A surface that mixes charged and oily side chains asks two things of a binder: cover the hydrophobic groups, and offer partners to the charges that lose water along the way. Our target, a peptidase S24/S26A/S26B/S26C domain-containing protein from Bacillota, presents such a site, with glutamates and lysines scattered among valines and isoleucines.

The target's sequence is: MNYDYEGKENAITAEHLKNGEVCKVIGFGQSMSPILKSGQPVICEPVTEETDLKKNDIVLCKVKGKYYLHKISAIKNGVSYQISNNHGHVNGTISRNNIYGKVIEIL

The binder is an antibody Fv, which starts as: VH: EVQLVQSGAEVKKPGASVKVSCKASGYKFRHYQMHWVRQAPGQGLEWIGGINPGNGNAVYRRKFQGRVTMTADTSTSTVYMELSSLRSEDTAVYYCARHDVRTFTLVWGQGTLVTVSS VL: DVQVTQSPSSLSASVGDRVTITCRSSQSINPWSPGYDLSWYLHKPGKAPQLLIYEVSKRASGVPDRFSGSGSGTDFTLTISSLQPEDFATYYCMQYWFLIITFGQGTKVEIK

Folding the sequences together gives this model.
Amino acid sequence: MNYDYEGKENAITAEHLKNGEVCKVIGFGQSMSPILKSGQPVICEPVTEETDLKKNDIVLCKVKGKYYLHKISAIKNGVSYQISNNHGHVNGTISRNNIYGKVIEIL
Amino acid sequence: EVQLVQSGAEVKKPGASVKVSCKASGYKFRHYQMHWVRQAPGQGLEWIGGINPGNGNAVYRRKFQGRVTMTADTSTSTVYMELSSLRSEDTAVYYCARHDVRTFTLVWGQGTLVTVSS
Amino acid sequence: DVQVTQSPSSLSASVGDRVTITCRSSQSINPWSPGYDLSWYLHKPGKAPQLLIYEVSKRASGVPDRFSGSGSGTDFTLTISSLQPEDFATYYCMQYWFLIITFGQGTKVEIK
């Protein structure tokens, strides 16, 4: 089954999260197995200044222009967040401004 | 528990405006869209528009563009819908409804009857 | 604006009949996309609409298994496998895409 590959819906979802809306998010592929199955919906709460972001939180974020539903693998100086898949591959390190939503429920 | 309590019934003359309120409780008001839907006598359900209470951004069905304004007051957890230049065809029960992101479904207020007559 | 066309607008049926109601959207949106939903409601006079089906095919809590939903692309179907006396009502499909909601015109199911 083909899903929209352009990331347009992820950009729209990121905008809704930035505006304070709780959103349903769906990721595809095997990068987060077994924590998330391909096509498995999650509920994301907006990330604000008050949000407590911890190692292993699953987040909707933007790394080098691409959207990921991946985990925080390390936090540096409380201000930089290393993003990786569940198989040890690091996507990059980003600031809080590029983290839009935190997963609070896996459906 | 989620509750939506709407203002009472209104009787208006053609050309007037009406403002209906919807007070929400039992959830994080700023985080969920609020929608307005009406049903005229003998007619189906008709979506009027929706608002993001967190930023006040609203989208209206084209038919109502220019006659409807939706606002949100986060301090009172209340959404308002104002419909202007009323006509007899605007006689309907007006509902507010909160969108549930888990099921993409609506939780409904009790409805507000607006009657437009000479 | 997206249009959602529901058919038939009304039908007459007997208890025990199989009933099929269809809903067609003017815009093909992948129903598995984030922020998209197609749902079905039952509505009786004097009551708020009751959710039957969400996410195309999922029954809401407490909804009997005689109700089923299916479809993809632009075409969606509600099926009632064996009508019961309490099922005579008006049925609406509802399409949600982010901040936009569109209802079908409704299908009135009446006793024959």
């Amino acid at each position: 089954m083909n899903y929209d590959y352009e990331g347009k819906e992820n950009a729209i979802t990121a905008e809704h999260l930035k505006n304070g809306e709780v959103c349903k998010v769906i990721g595809f592929g095997q990068s987060m197995s077994p924590i998330l199955k391909s096509g498995q919906p999650v509920i994301c709460e907006p990330v604000t200044e008050e949000t407590d972001l911890k190692k292993n939180d699953i987040v909707l974020c933007k790394v080098k222009g691409k959207y990921y539903l991946h985990k925080i693998s390390a936090i540096k100086n409380g201000v930089s967040y290393q993003i990786s898949n569940n198989h040890g591959h690091v996507n990059g390190t980003i600031s809080r401004n590029n983290i839009y939503g935190k997963v609070i429920e896996i459906l | 528990e989620v509750q939506l309590v709407q203002s009472g019934a209104e009787v208006k003359k053609p050309g007037a405006s009406v403002k209906v309120s919807c007070k929400a409780s039992g959830y994080k008001f700023r985080h969920y869209q609020m929608h307005w839907v009406r049903q005229a006598p003998g007619q189906g359900l008709e979506w009027i528009g929706g608002i993001n209470p967190g930023n006040g951004n609203a989208v209206y069905r084209r038919k109502f563009q220019g006659r409807v304004t939706m606002t949100a007051d986060t301090s009172t957890s209340t959404v308002y819908m104002e419909l202007s230049s009323l006509r007899s065809e605007d006689t309907a029960v007006y509902y507010c409804a909160r969108h549930d992101v888990r099921t993409f479904t609506l939780v409904w207020g009790q409805g507000t009857l607006v009657t437009v007559s000479s | 604006d997206v249009q959602v066309t529901q058919s038939p607008s009304s039908l007459s049926a007997s208890v025990g009949d199989r009933v099929t109601i269809t809903c067609r959207s003017s815009q093909s949106i992948n129903p598995w996309s984030p922020g998209y939903d197609l749902s079905w409601y039952l509505h009786k006079p004097g009551k708020a609409p009751q959710l039957l089906i969400y996410e195309v095919s999922k029954r809401a809590s407490g909804v009997p298994d005689r109700f089923s939903g299916s479809g993809s692309g632009t075409d969606f179907t509600l099926t009632i496998s064996s009508l019961q006396p309490e099922d005579f009502a008006t049925y609406y499909c509802m399409q949600y895409w982010f901040l936009i909601i569109t209802f079908g015109q409704g299908t009135k199911v009446e006793i024959k």

HC and LC mark residues of the binder's heavy and light chains, numbered sequentially along each chain rather than by an antibody scheme. Every structure here is a prediction, and every binding outcome is computed from those structures, with nothing measured. Each trial alters the running best, initially the starting design, and is compared with it.

Trial 1 combines HC Arg102Val/LC Ser33Asp, and computed binding goes down. The arginine, in CDR-H3, lies against target Ile43 and forms a salt bridge with target Glu105, while the serine, in CDR-L1, hydrogen-bonds to target Glu9. The variant has no reliable modelled pose. Losing the salt bridge could hurt, as could placing an acid beside Glu9, but the trial cannot separate the two.

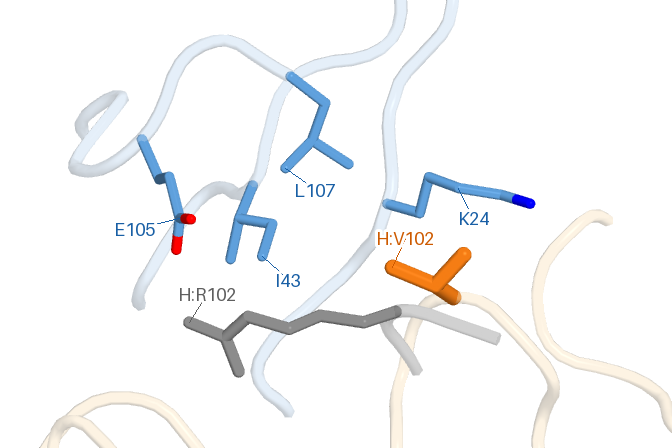
HC Arg102Val, with the old side chain in gray, the new one in orange, and target Lys24, Ile43, Glu105 and Leu107 in blue. Here and below, any dashes link polar atoms that lie close in one sampled model; the description keeps to bonds found in a majority of the models.

Trial 2, LC Phe98Asn, leaves computed binding about the same. The CDR-L3 phenylalanine rests on Ile12 and His16 in a helical part of the target, and asparagine only grazes them. Elsewhere, HC Val101 gains contact with target Lys24, which may offset the loss. The change is not kept.

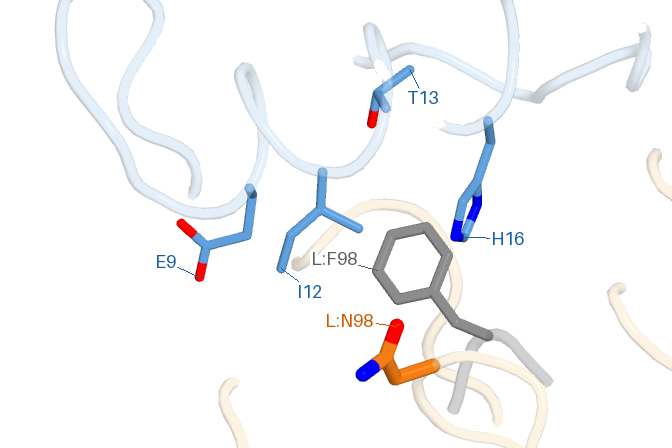
LC Phe98Asn beside target Glu9, Ile12, Thr13 and His16.

With HC Arg102Ile, trial 3 is predicted to bind far more weakly, and the complex cannot be modelled with confidence. Isoleucine could in principle offer a hydrophobic surface to target Ile43, but it has neither arginine's reach nor its charge. That suggests the pairing with target Glu105 matters.

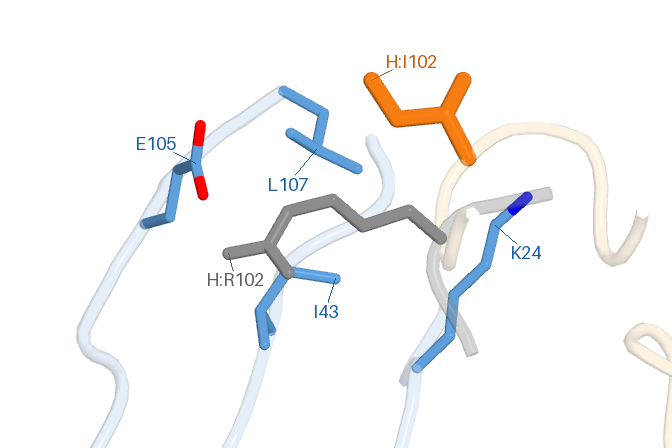
HC Arg102Ile with target Lys24, Ile43, Glu105 and Leu107.

Trial 4 makes LC Phe98Leu, and computed binding drops sharply. The ring that covers target Ile12 and His16 gives way to a smaller, branched side chain, and no dependable pose emerges. Loss of the ring alone is a poor explanation, since asparagine is tolerated here.

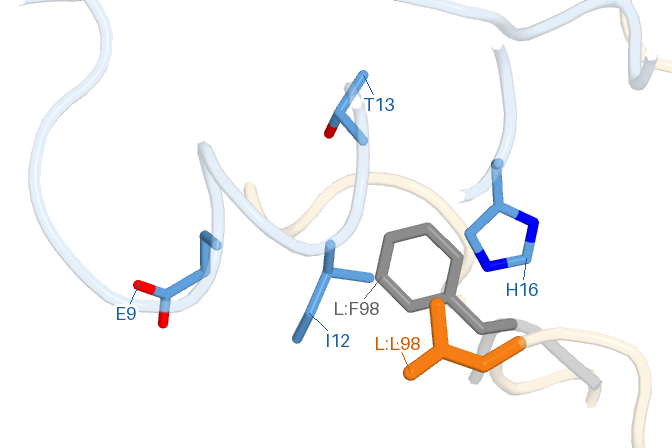
LC Phe98Leu near target Ile12, Thr13 and His16.

LC Phe98Ile, in trial 5, is also predicted to bind much more weakly, with its placement uncertain. Isoleucine would seem a natural neighbor for target Ile12, yet both aliphatic replacements fare far worse than the polar one. The contacts do not explain this pattern.

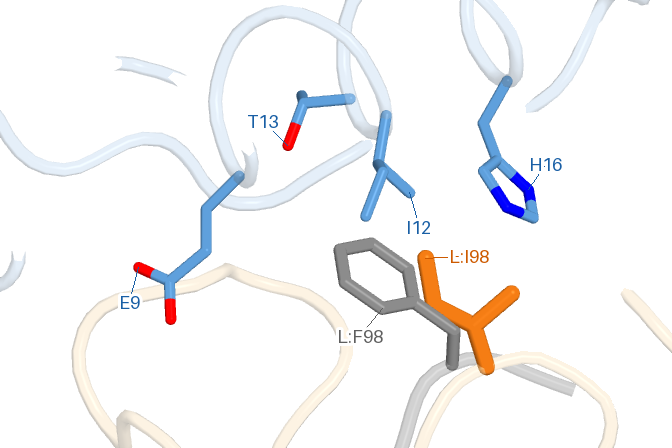
LC Phe98Ile laid onto the earlier design's pose, near target Ile12, Thr13 and His16.

In trial 6, HC Val101Tyr sends computed binding far down. This CDR-H3 valine sits against target Val22, one compact hydrophobic group on another. The variant yields no trustworthy pose, but a reasonable inference is that tyrosine's ring needs more room than the position offers.

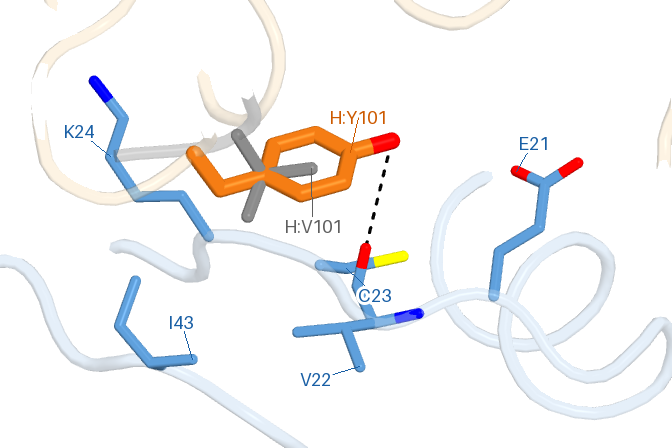
HC Val101Tyr among target Glu21, Val22, Cys23, Lys24 and Ile43.

Trial 7 pairs HC Asn52Arg/LC Pro34Gly, and computed binding is essentially unchanged. In CDR-H2, the asparagine simply touches target Glu21, whereas arginine forms a salt bridge with it, hydrogen-bonds to target His16 and contacts target Asn19. HC His31 also picks up target Glu45. In CDR-L1, however, proline's packing against target Glu9 and Ile26 gives way to glycine's faint contact with target Lys24 and Ile26, and LC Ser33 loses its hydrogen bond to Glu9. Gains and losses may cancel, and neither change is carried forward.

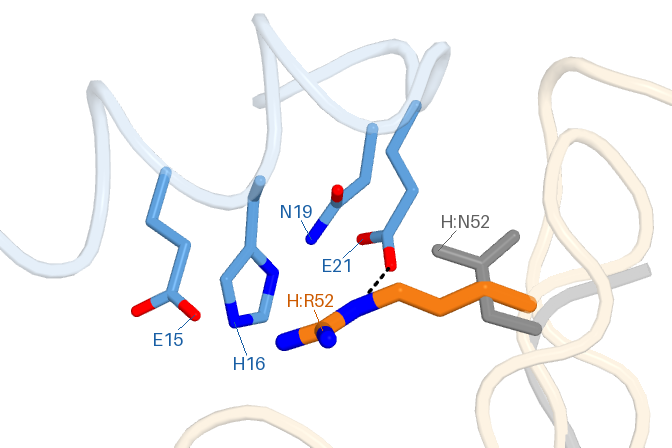
HC Asn52Arg with target Glu15, His16, Asn19 and Glu21.

Trial 8 tests HC Arg102Asn, which is predicted to bind far more weakly. Its pose is unresolved, but a short, neutral amide cannot reproduce the salt bridge to target Glu105. Polarity alone appears to be no substitute for arginine.

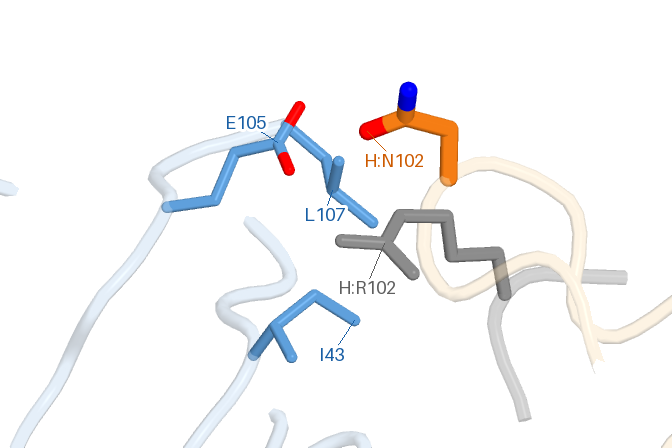
HC Arg102Asn beside target Ile43, Glu105 and Leu107.

Trial 9 introduces LC Pro34Glu, and computed binding goes down. Proline lies against target Glu9 and Ile26, so the change puts a negative charge near an acid and a hydrophobic side chain. Repulsion is a plausible cause, though the variant's pose is too uncertain to show it.

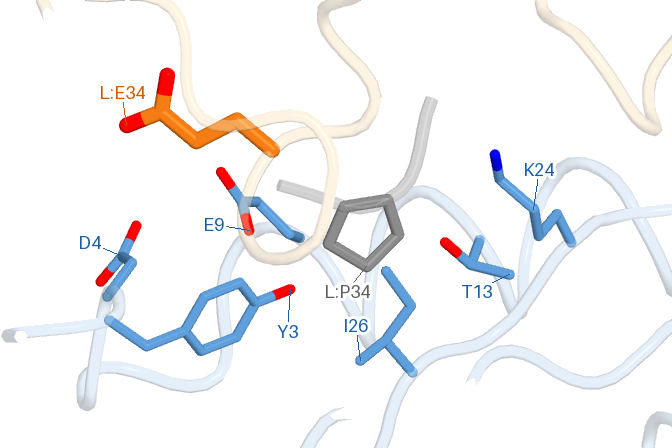
LC Pro34Glu laid onto the earlier design's pose, with target residues including Glu9, Lys24 and Ile26.

LC Pro34Asp, in trial 10, lowers computed binding steeply, again without a reliable pose. Aspartate holds its charge closer to the backbone than glutamate does, perhaps leaving less freedom to turn away from target Glu9. Both acids also give up proline's restraint on the loop.

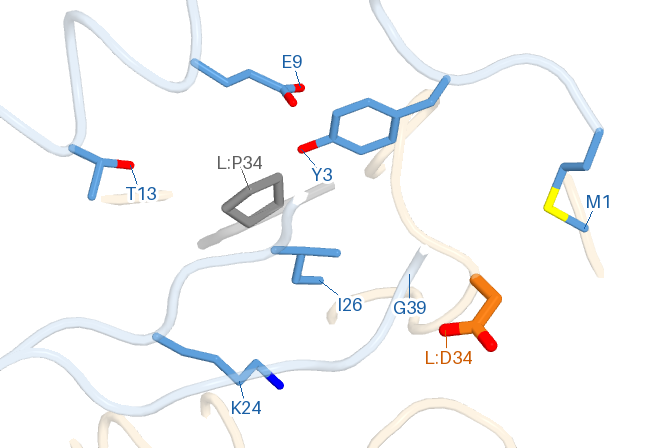
LC Pro34Asp overlaid on the earlier design's pose, with target residues including Glu9, Thr13, Lys24 and Ile26.

Trial 11, HC Val101Asp, is predicted to bind much more weakly. Aspartate is close to valine in size, so bulk is an unlikely cause. No convincing pose is found, but setting a carboxylate against target Val22 would probably strip water from a charge while sacrificing a hydrophobic contact.

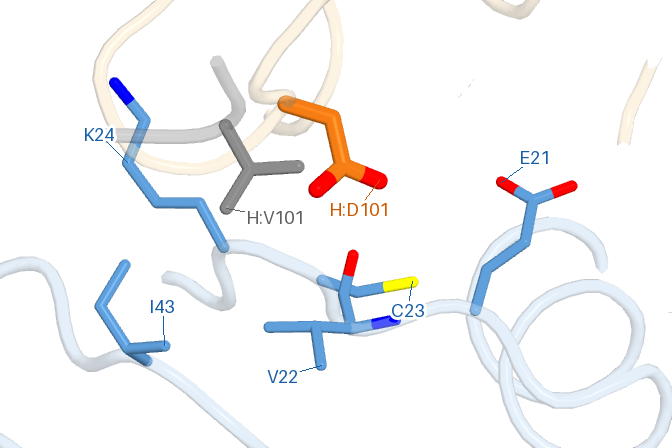
HC Val101Asp placed on the earlier design's pose, near target Glu21, Val22, Lys24 and Ile43.

In trial 12, HC Gln33Tyr brings a large fall in computed binding. The CDR-H1 glutamine both touches target Glu21 and hydrogen-bonds to it. Tyrosine can donate a hydrogen bond too, but its rigid ring may put the donor in an unsuitable place. The new contacts cannot be assigned with confidence, and the starting design remains the running best.

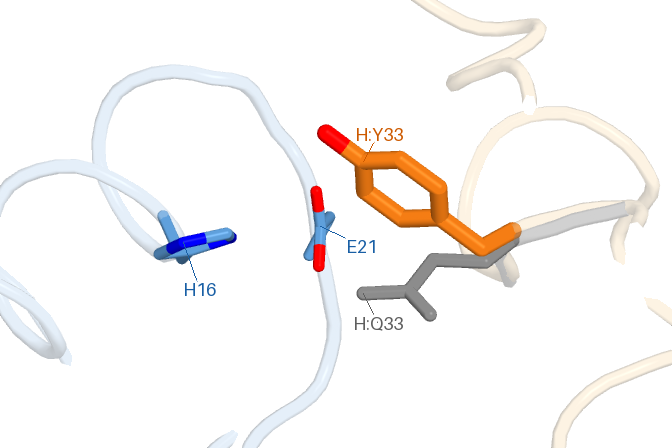
HC Gln33Tyr laid onto the earlier design's pose, beside target His16 and Glu21.

Trial 13 makes LC Gly35His, and computed binding goes up. The CDR-L1 glycine has no consistent contact with the target, whereas histidine reaches Thr13 on a target helix, resting against it and forming a hydrogen bond. Neighboring LC Pro34 also gains contact with target Lys24. The likely advantage is that a new interaction is added without giving up an existing side chain. This variant becomes the running best.

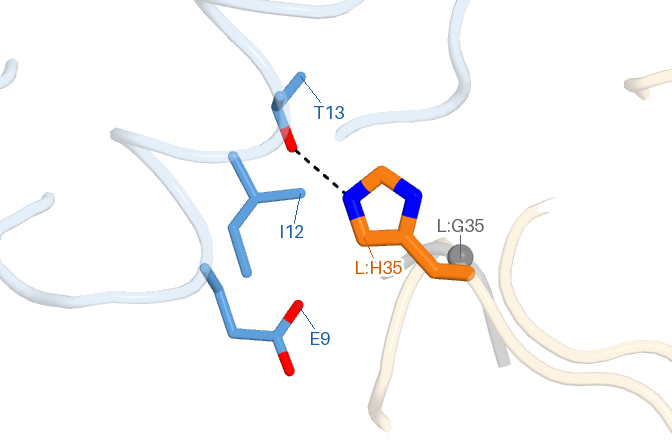
LC Gly35His with target Glu9, Ile12 and Thr13.

Adding HC His31Phe in trial 14 gives a design predicted to bind more tightly. In the running best, this CDR-H1 histidine touches target Val22 and Pro46 and hydrogen-bonds to the backbone of target Gly20. Phenylalanine gives up that bond, keeps both packing contacts and extends to target Glu45. A backbone-to-backbone hydrogen bond with Val22 survives the swap.

A larger, less polar ring seems to suit this patch, even though HC Asn52 loses its packing against target Glu21, and LC His35 its packing against target Thr13. The change is kept.

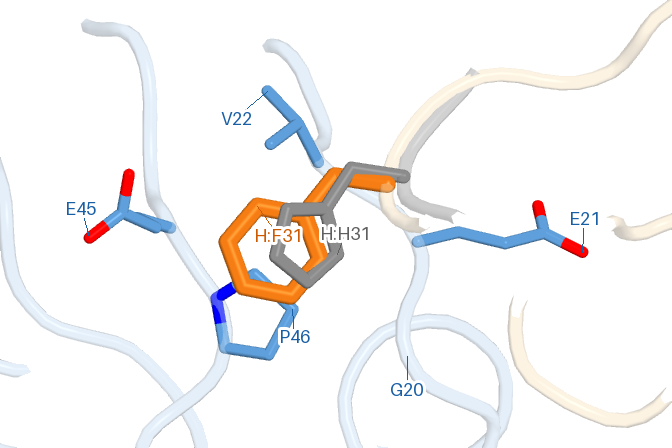
HC His31Phe among target Gly20, Val22, Glu45 and Pro46.

Trial 15 tries HC Val101Pro, and computed binding rises. Valine at this stage touches target Val22 and Ile43, and proline retains only Val22. LC His35 regains its packing against target Thr13, while LC Trp32 loses contact with target Phe28. These contacts do not readily explain the gain. Proline is compact and nonpolar, unlike tyrosine or aspartate, and may also hold CDR-H3 in a useful shape. It joins the running best.

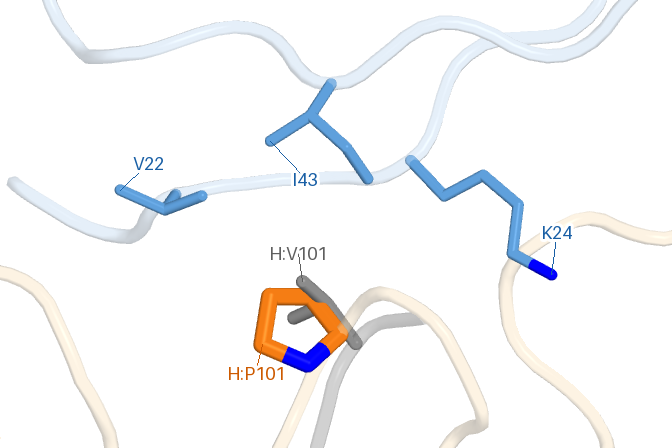
HC Val101Pro beside target Val22, Lys24 and Ile43.

With HC Arg102Glu in trial 16, computed binding goes down a long way. The backbone hydrogen bond from this position to target Lys24 persists, but the side chain trades its contacts with target Ile43 and Glu105 for one with target Leu107. In place of a salt bridge, two negative charges now sit close together, which probably adds repulsion to the lost attraction.

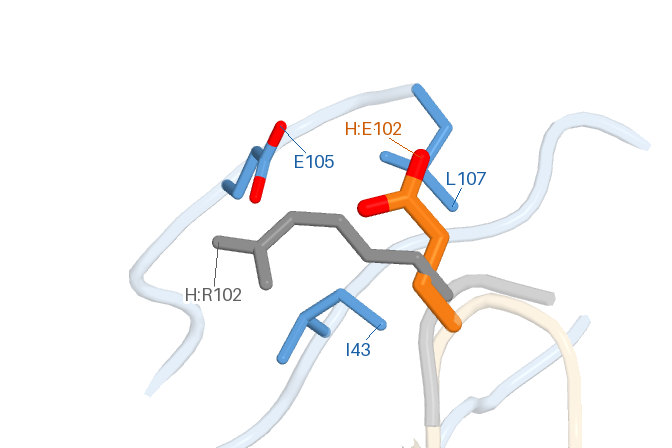
HC Arg102Glu with target Ile43, Glu105 and Leu107.

Trial 17 applies HC Arg102Asn to the current running best, and it is predicted to bind far more weakly. Asparagine likewise keeps the backbone bond to target Lys24 and touches target Leu107, leaving Ile43 and Glu105. Because it is neutral, repulsion cannot be the whole story at this position: losing arginine's salt bridge and packing seems costly enough. Arginine stays.

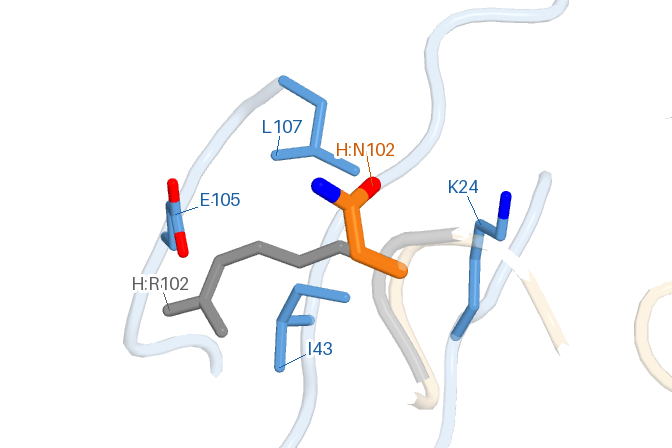
HC Arg102Asn near target Lys24, Ile43, Glu105 and Leu107.

Trial 18 combines HC Asn55Lys/LC Leu99Asn, and computed binding goes up. In CDR-H2, asparagine's hydrogen bond to the backbone of target Asn19 is replaced by lysine lying against that residue. In CDR-L3, a leucine with no stable target contact becomes an asparagine that hydrogen-bonds to target Glu21, and LC Trp32 recovers its contact with target Phe28. An amide is a good partner for a carboxylate, but neither change is tested alone, so the credit belongs to the pair. Both are kept.

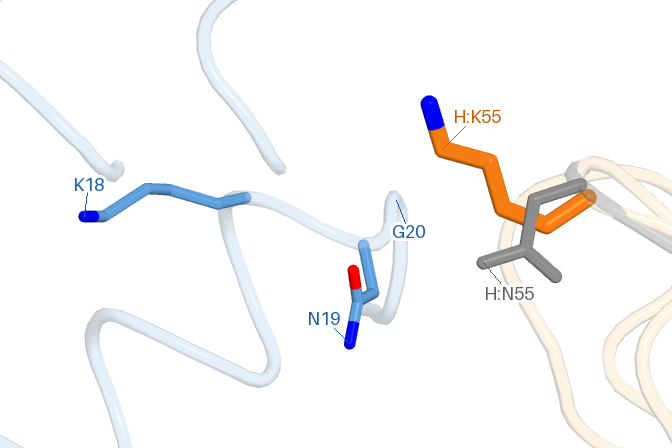
HC Asn55Lys beside target Lys18, Asn19 and Gly20.

The best design overall carries HC His31Phe/Val101Pro/Asn55Lys and LC Gly35His/Leu99Asn. It is predicted to bind far more tightly than the starting design, and its interface is modelled with confidence.

Its sequence is: VH: EVQLVQSGAEVKKPGASVKVSCKASGYKFRFYQMHWVRQAPGQGLEWIGGINPGKGNAVYRRKFQGRVTMTADTSTSTVYMELSSLRSEDTAVYYCARHDPRTFTLVWGQGTLVTVSS VL: DVQVTQSPSSLSASVGDRVTITCRSSQSINPWSPHYDLSWYLHKPGKAPQLLIYEVSKRASGVPDRFSGSGSGTDFTLTISSLQPEDFATYYCMQYWFNIITFGQGTKVEIK

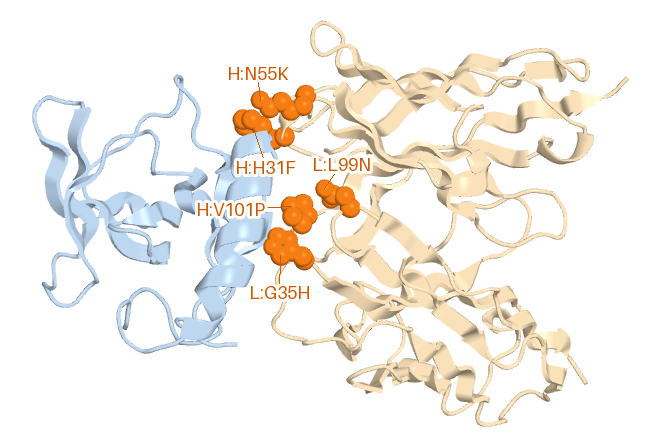
The whole final complex, with the target in pale blue, the binder in pale orange and the side chains that differ from the start as orange spheres.

The predictions favor a binder that grips the target's stretch from Gly20 to Lys24 and finds partners for the charges around it. At the center, they favor a hydrophobic ring at HC 31, covering target Val22 and Pro46, and a compact nonpolar residue at HC 101, with proline the best tried. HC 102 calls for arginine, long enough to lie along target Ile43 and positively charged to pair with Glu105. The final model also has salt bridges from HC Lys28, HC Arg30 and LC Glu55 to target Glu45, Glu50 and Lys24 respectively, though no trial tests them.

Around that core, the predictions favor histidine at LC 35 to hydrogen-bond with target Thr13, glutamine at HC 33 beside target Glu21, and HC Lys55 together with LC Asn99 against target Asn19 and Glu21. They argue against acids at LC 34, HC 101 and HC 102, against tyrosine at HC 33 or HC 101, and against giving up the arginine at HC 102. At LC 98 they accept phenylalanine or asparagine but disfavor leucine and isoleucine, however conservative those swaps may look.